Student: What is the target?

Tutor: It is a RelE/ParE family toxin from a type II toxin-antitoxin system in Cytophagales, or possibly one domain of it. The site spans a strand near its N-terminus and the neighboring helices.

Student: Here is the target sequence: MTDIYFSQEAEQQLEEIVNYLSENWSEQVKINFLALLADKLQLIVQMPEMYRRSEKREGLRECVLNRQTVLYYKTTPDSIEVVALLSARRGPDE

The starting binder is this nanobody: QVQLQESGGGLVQPGGSLRLSCSASGSGGNVRIMGWYRQALGKQRELVANILRIGTRLYIDSVKGRFTISRDNAKNMVYLQMNSLKPEDTAVYFCNAIVSADEDRDGFKLYWGQGTQVTVSS

Predicted structure:
């Protein structure tokens, strides 16, 4: 069974997202996001190559969680590493 | 409604091992996620490990290779085997579960245990 690991960067980004949702929307919105994240991660484990390769972040794949957040991950022979959870918004580096 | 009870915490020397257990009781629909968070004194509660609906295990990098989450569905138990413990692992460990409600397929509820103290000290 393939395990998933969160990098320290992704862990911090997850904390920032859930705090933002809890503070600016509601506890329920936070809980729904966590369930959505878990569902997407299970899909990635089942089909690691289903999401497109990132053009901006070589070696990574992109999974759009929702309108606000993109999950970046890479695969190794025996695990999946979540490298970052970043805003889906356009930035200067597009 | 789901009730979670942790056990297995304690005082251990660096390099030691502990096994945390979490029993889930009651009825509350489909369990989507179960796992462990921890909160060190003066810090925010942080994820440690989750076990997802199909058995997929998720960890933070700092516990990779040292901690193993597992589940026994027949007993409604989730375990966290913690090896090679470090002083940085000192925290209150909370079991949690995210559950779809029995009669409400649109809502999720988050349940927490009361926590069990793990102290890693010389």

How do they meet?

Tutor: The binder's CDR2 pairs backbone to backbone with target Ile4 and Phe6, while CDR1 and CDR3 rest against the helix carrying target Ile31, Ala35 and Ala38. Numbering is sequential along each chain, without an antibody scheme. Every structure and binding effect here is computed, not measured.

Student: What does glycine in place of Ile54 do in CDR2?

Tutor: It is predicted to stabilize the complex, so this variant becomes the running best. Ile54 lies against target Gln42 and Gln46, with a backbone hydrogen bond to Gln42, whereas glycine only grazes Gln42. Binder Leu52 and Arg53 also lose contact with Gln42, but binder Thr56 gains a hydrogen bond to it. Glycine may let the loop settle more comfortably.

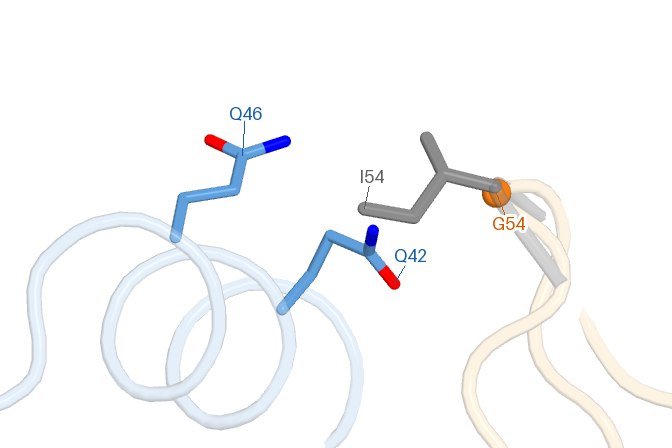
Glycine in place of Ile54 near target Gln42 and Gln46, with the old side chain gray, the new residue orange and target residues blue. Dashes in these pictures mark polar contacts in a single prediction; only those that persist from model to model count as bonds in the text.

Student: And isoleucine in place of Leu110, in CDR3?

Tutor: The prediction is strong destabilization. Leu110 rests on target Ile31, but the variant has no reliable binding pose. Isoleucine is equally hydrophobic and branches nearer the backbone; the contacts do not explain so large an effect.

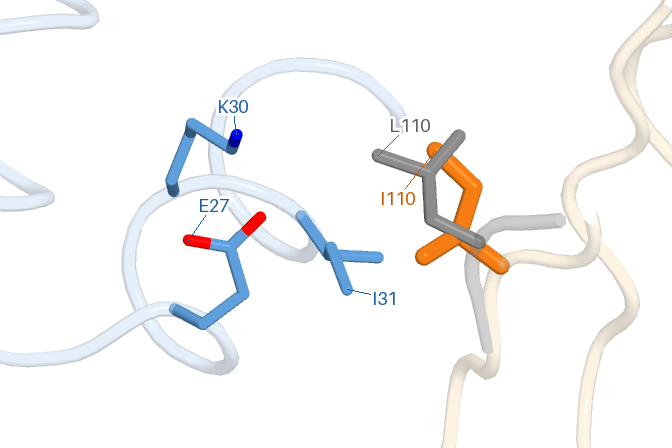
Isoleucine in place of Leu110, near target Glu27, Lys30 and Ile31.

Student: Suppose we put lysine in place of Arg57, asparagine in place of Gly107 and tyrosine in place of Phe108?

Tutor: Predicted stability is about unchanged, and the running best stays. Lys57 keeps the backbone bond to target Ile4 but loses arginine's packing and salt bridge with Asp3. Position 107 makes no lasting contact either way. Tyr108 retains the backbone bond to target Gln28 and contact with Ala35, adding Ile31 and Asn32. Gains and losses may cancel.

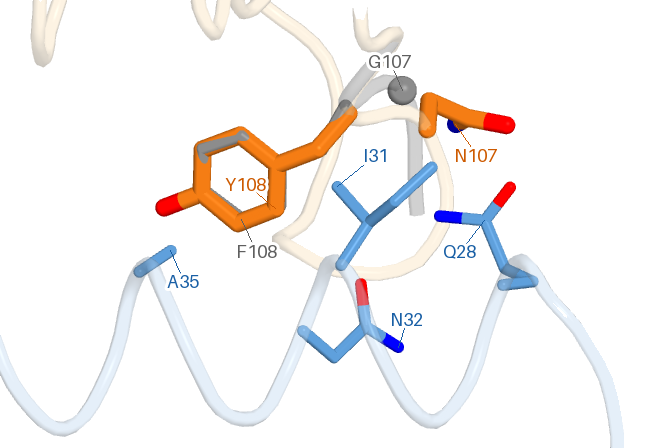
Tyrosine in place of Phe108 and asparagine in place of Gly107, with target Gln28, Ile31, Asn32 and Ala35.

Student: What about arginine in place of Ile33, alanine in place of Leu52 and leucine in place of Phe108?

Tutor: Together they are predicted to destabilize the complex greatly, leaving its geometry uncertain. In the running best, Ile33 of CDR1 and Leu52 cover target Ala38, and Phe108 covers Ala35. A charge and smaller side chains may suit this nonpolar patch poorly.

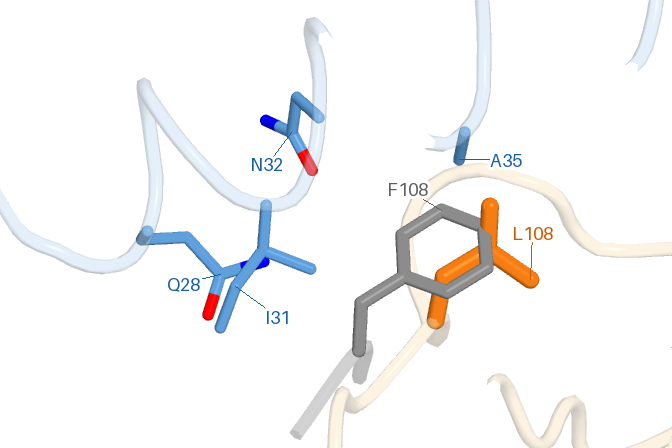
Leucine in place of Phe108, beside target Gln28, Ile31, Asn32 and Ala35.

Student: How about phenylalanine in place of Arg32, glutamate in place of Leu52 and isoleucine in place of Thr56?

Tutor: Severe destabilization is predicted, with no dependable pose. Phenylalanine cannot make Arg32's salt bridge to target Asp39, isoleucine lacks threonine's hydroxyl near Gln42, and glutamate brings charge toward Ala38. No single change can be blamed.

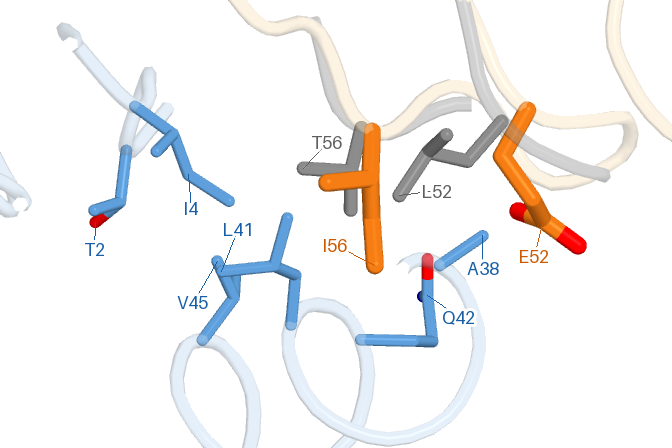
Isoleucine in place of Thr56 and glutamate in place of Leu52, laid onto the earlier design's pose near target Ile4, Ala38, Gln42 and Val45.

Student: Take histidine in place of both Ile33 and Leu52, tryptophan in place of Tyr59 and glycine in place of Leu110.

Tutor: That variant is predicted to destabilize the complex sharply and cannot be placed with confidence. It alters the hydrophobic cover over target Ala38, removes the side chain on Ile31 and enlarges the ring on Asp3 and Tyr5. Any of these could matter.

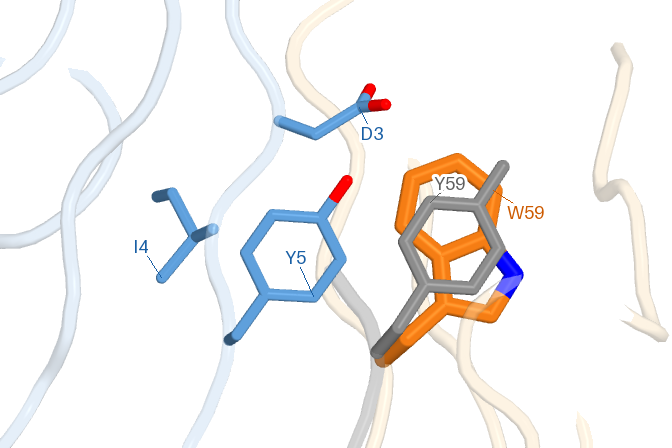
Tryptophan in place of Tyr59, by target Asp3, Ile4 and Tyr5.

Student: What does asparagine in place of Leu52 do alone?

Tutor: It is predicted to destabilize the complex heavily. Asparagine gains a hydrogen bond to target Gln42 but gives up leucine's contact with Ala38. Farther off, binder Asp61 loses its packing on target Phe6 and Ser7 and moves away from the like-charged Glu81. A polar bond apparently cannot replace the nonpolar fit.

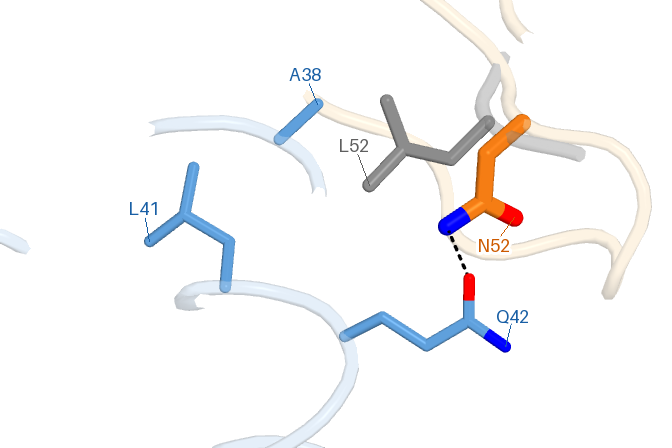
Asparagine in place of Leu52, facing target Ala38, Leu41 and Gln42.

Student: And lysine in place of Arg57, valine in place of Leu58 and asparagine in place of Gly107?

Tutor: This combination is predicted to stabilize the complex and becomes the running best. Lys57 again keeps only the backbone bond to target Ile4, and Asn107 has no stable contact. Val58 sits on target Ile4 and Phe6, as leucine does. Valine favors strand conformations, which might help the pairing, but its effect is not isolated.

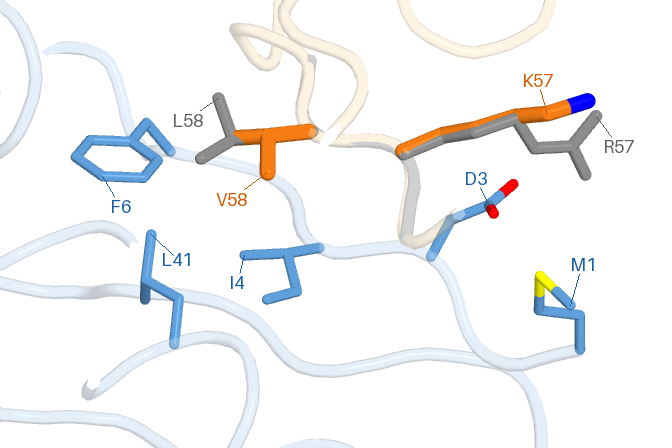
Valine in place of Leu58 and lysine in place of Arg57, along target Asp3, Ile4 and Phe6.

Student: What follows from leucine in place of both Ile33 and Lys57, with lysine in place of Gly55?

Tutor: The complex is predicted to be far less stable, and no clear pose emerges. Ile33's fit on target Ala38 may be disturbed, or the turn at Gly55, which just brushes target Met1. Position 57 also changes within the strand paired with Ile4, so the cause stays open.

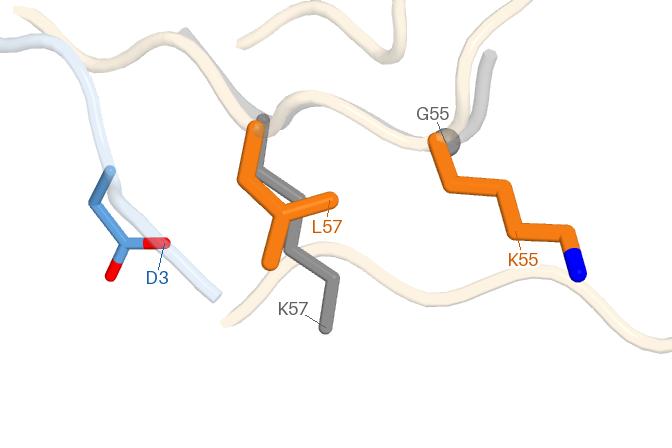
Leucine in place of Lys57 and lysine in place of Gly55, near target Asp3.

Student: Consider valine in place of Gly55, asparagine in place of Ile98 and histidine in place of Phe108.

Tutor: These are predicted to destabilize the complex considerably. Val55 has no persistent contact. In CDR3, Asn98 loses isoleucine's hold on target Leu34 and only skims Ile31 and Ala35. His108 keeps Gln28 and Ala35 but loses Asn32, which Phe108 touches in the running best. Thinner hydrophobic cover on the helix is a plausible cause.

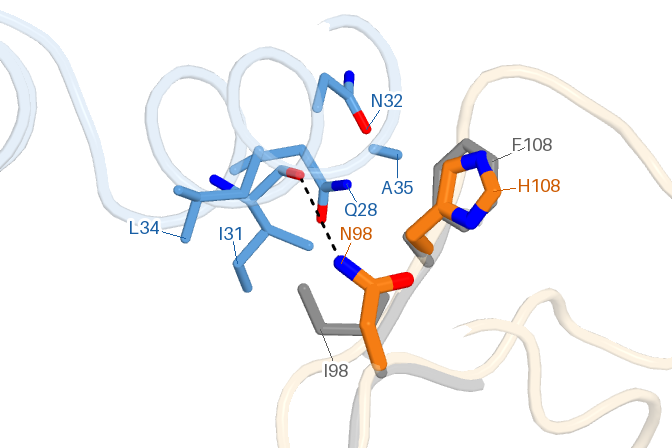
Histidine in place of Phe108 and asparagine in place of Ile98, against target Gln28, Ile31, Asn32, Leu34 and Ala35.

Student: What about tryptophan in place of Tyr59 by itself?

Tutor: A large destabilization is predicted. Both residues lie on target Asp3 and Tyr5 and make backbone bonds with Ile4 and Phe6, so the contacts offer no explanation.

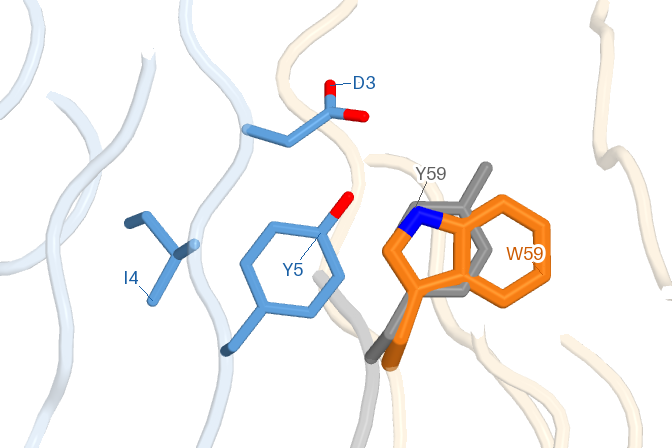
Tryptophan in place of Tyr59, alongside target Asp3, Ile4 and Tyr5.

Student: And tryptophan in place of Ile98?

Tutor: It is predicted to destabilize the complex drastically. Ile98 fits against target Leu34, while the variant finds no convincing pose. The double ring is probably too bulky there.

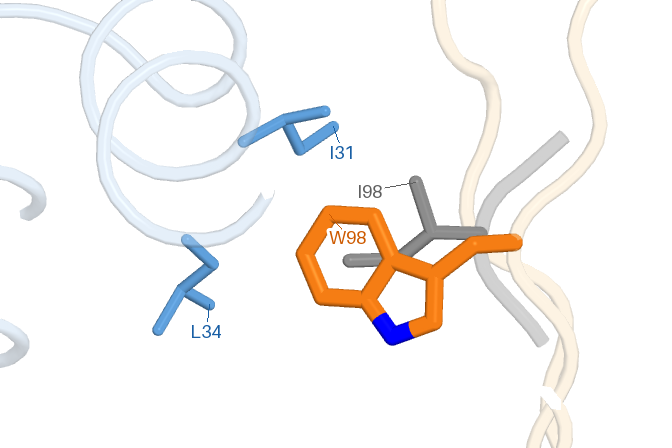
Tryptophan in place of Ile98, near target Ile31 and Leu34.

Student: Suppose we use tyrosine in place of Leu52, leucine in place of both Gly55 and Lys57, and tryptophan in place of Leu110?

Tutor: The prediction is a much less stable complex, with its arrangement unresolved. Larger rings replace the leucines on target Ala38 and Ile31, while CDR2 changes near Met1 and Ile4. Crowding is possible but cannot be assigned to one position.

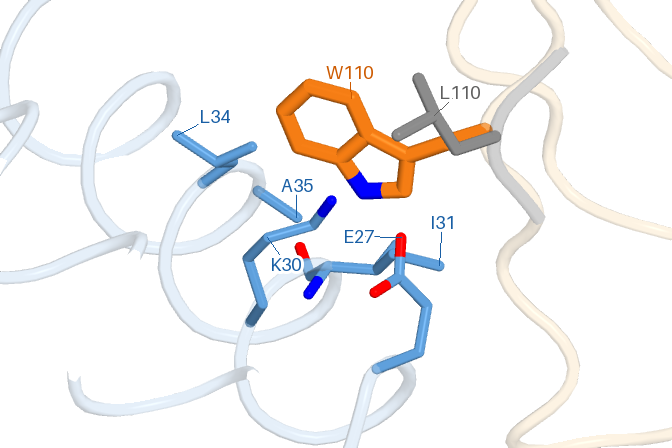
Tryptophan in place of Leu110, laid onto the earlier design's pose near target Lys30, Ile31 and Leu34.

Student: How does valine in place of Ile33 fare with tyrosine in place of Leu52 and isoleucine in place of Leu110?

Tutor: The set is predicted to destabilize the complex. Tyr52 reaches target Leu41 and Gln42 as well as Ala38, but the shorter Val33 hardly reaches Ala38. Ile110 keeps the contact with Ile31, so isoleucine there does not always prevent a pose. Tyrosine's wider reach does not add up to a gain in this company.

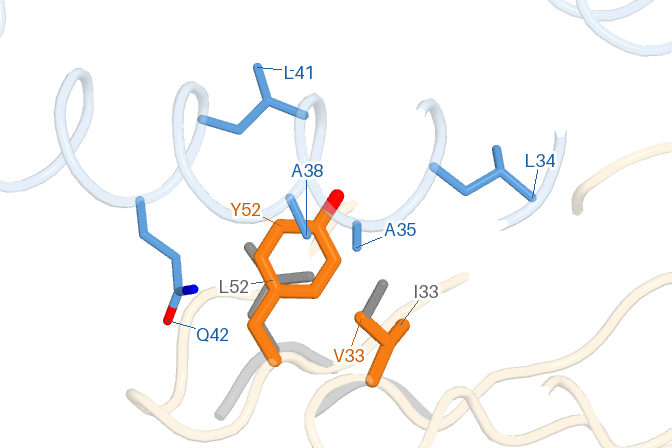
Tyrosine in place of Leu52 and valine in place of Ile33, around target Ala38, Leu41 and Gln42.

Student: What about lysine in place of Gly54, methionine in place of Tyr59 and glutamate in place of Asp106?

Tutor: Destabilization is predicted here. Lys54 gains packing and a backbone bond with target Gln42, which binder Leu52 now touches too. Met59 preserves tyrosine's contacts, and Glu106 grazes target Asn32 but no longer Gln28. The contacts do not account for the result, though losing the glycine or the ring could matter.

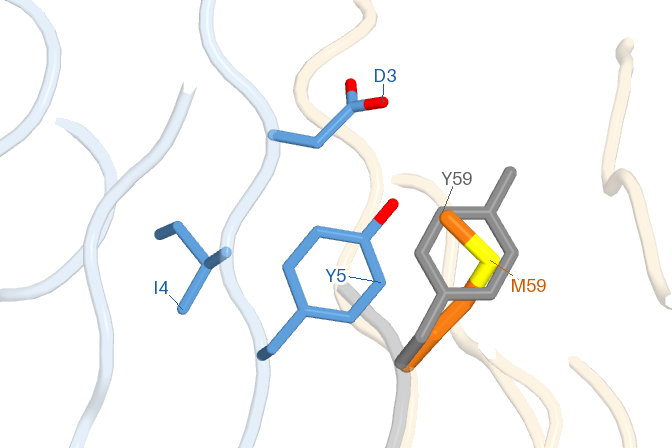
Methionine in place of Tyr59, beside target Asp3, Ile4 and Tyr5.

Student: And lysine in place of Arg32, valine in place of Thr56, tyrosine in place of Phe108 and glutamate in place of Leu110?

Tutor: They are predicted to stabilize the complex, making this the running best. Lys32 restores the salt bridge to target Asp39, which Arg32 no longer holds in the preceding running best. Val56 trades threonine's hydrogen bond for broader packing on target Met1, Ile4, Gln42 and Val45. Tyr108 keeps Gln28 and Ala35 but loses Asn32. Glu110 still touches target Ile31 and forms a salt bridge with Lys30, despite nearby Glu27. Binder Leu52 adds contact with Gln42, and Ile98 with Ile31. The credit belongs to the set.

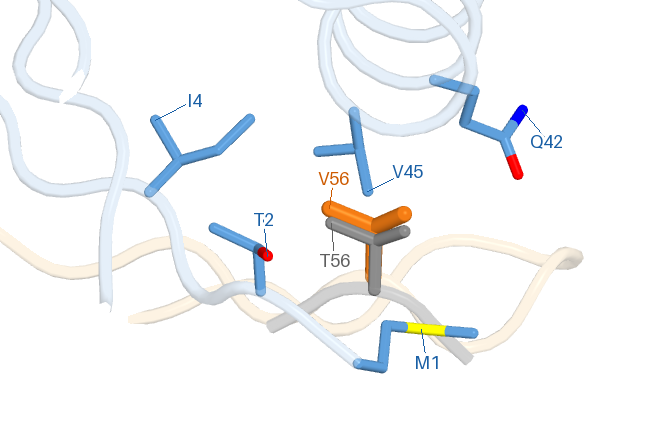
Valine in place of Thr56, among target Met1, Ile4, Gln42 and Val45.

Student: Which design is best overall?

Tutor: That last variant, predicted to form a far more stable complex than the start, with a confidently modelled interface. It carries Lys32, Gly54, Val56, Lys57, Val58, Asn107, Tyr108 and Glu110: QVQLQESGGGLVQPGGSLRLSCSASGSGGNVKIMGWYRQALGKQRELVANILRGGVKVYIDSVKGRFTISRDNAKNMVYLQMNSLKPEDTAVYFCNAIVSADEDRDNYKEYWGQGTQVTVSS

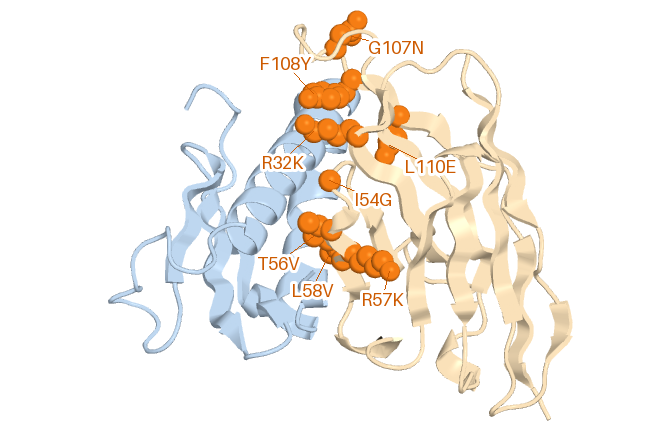
The final complex, with the target pale blue, the binder pale orange and side chains that differ from the start as orange spheres.

Student: So what does this target want from a binder?

Tutor: The predictions favor a CDR2 strand paired with target Ile4 and Phe6, with glycine at binder position 54, compact hydrophobic side chains at 56 and 58, and tyrosine at 59. On the helix, they favor medium-sized hydrophobic residues, with binder Ile33 and Leu52 over target Ala38 and Ile98 on Leu34, plus phenylalanine or tyrosine at 108 over Ala35. At the edges, the best combination pairs binder Lys32 with target Asp39 and binder Glu110 with target Lys30.

The clearest things to avoid are asparagine at 52, tryptophan at 59 or 98, and isoleucine at 110. Replacing Ile33 or Gly55 also looks unfavorable, though the evidence comes only from combined changes.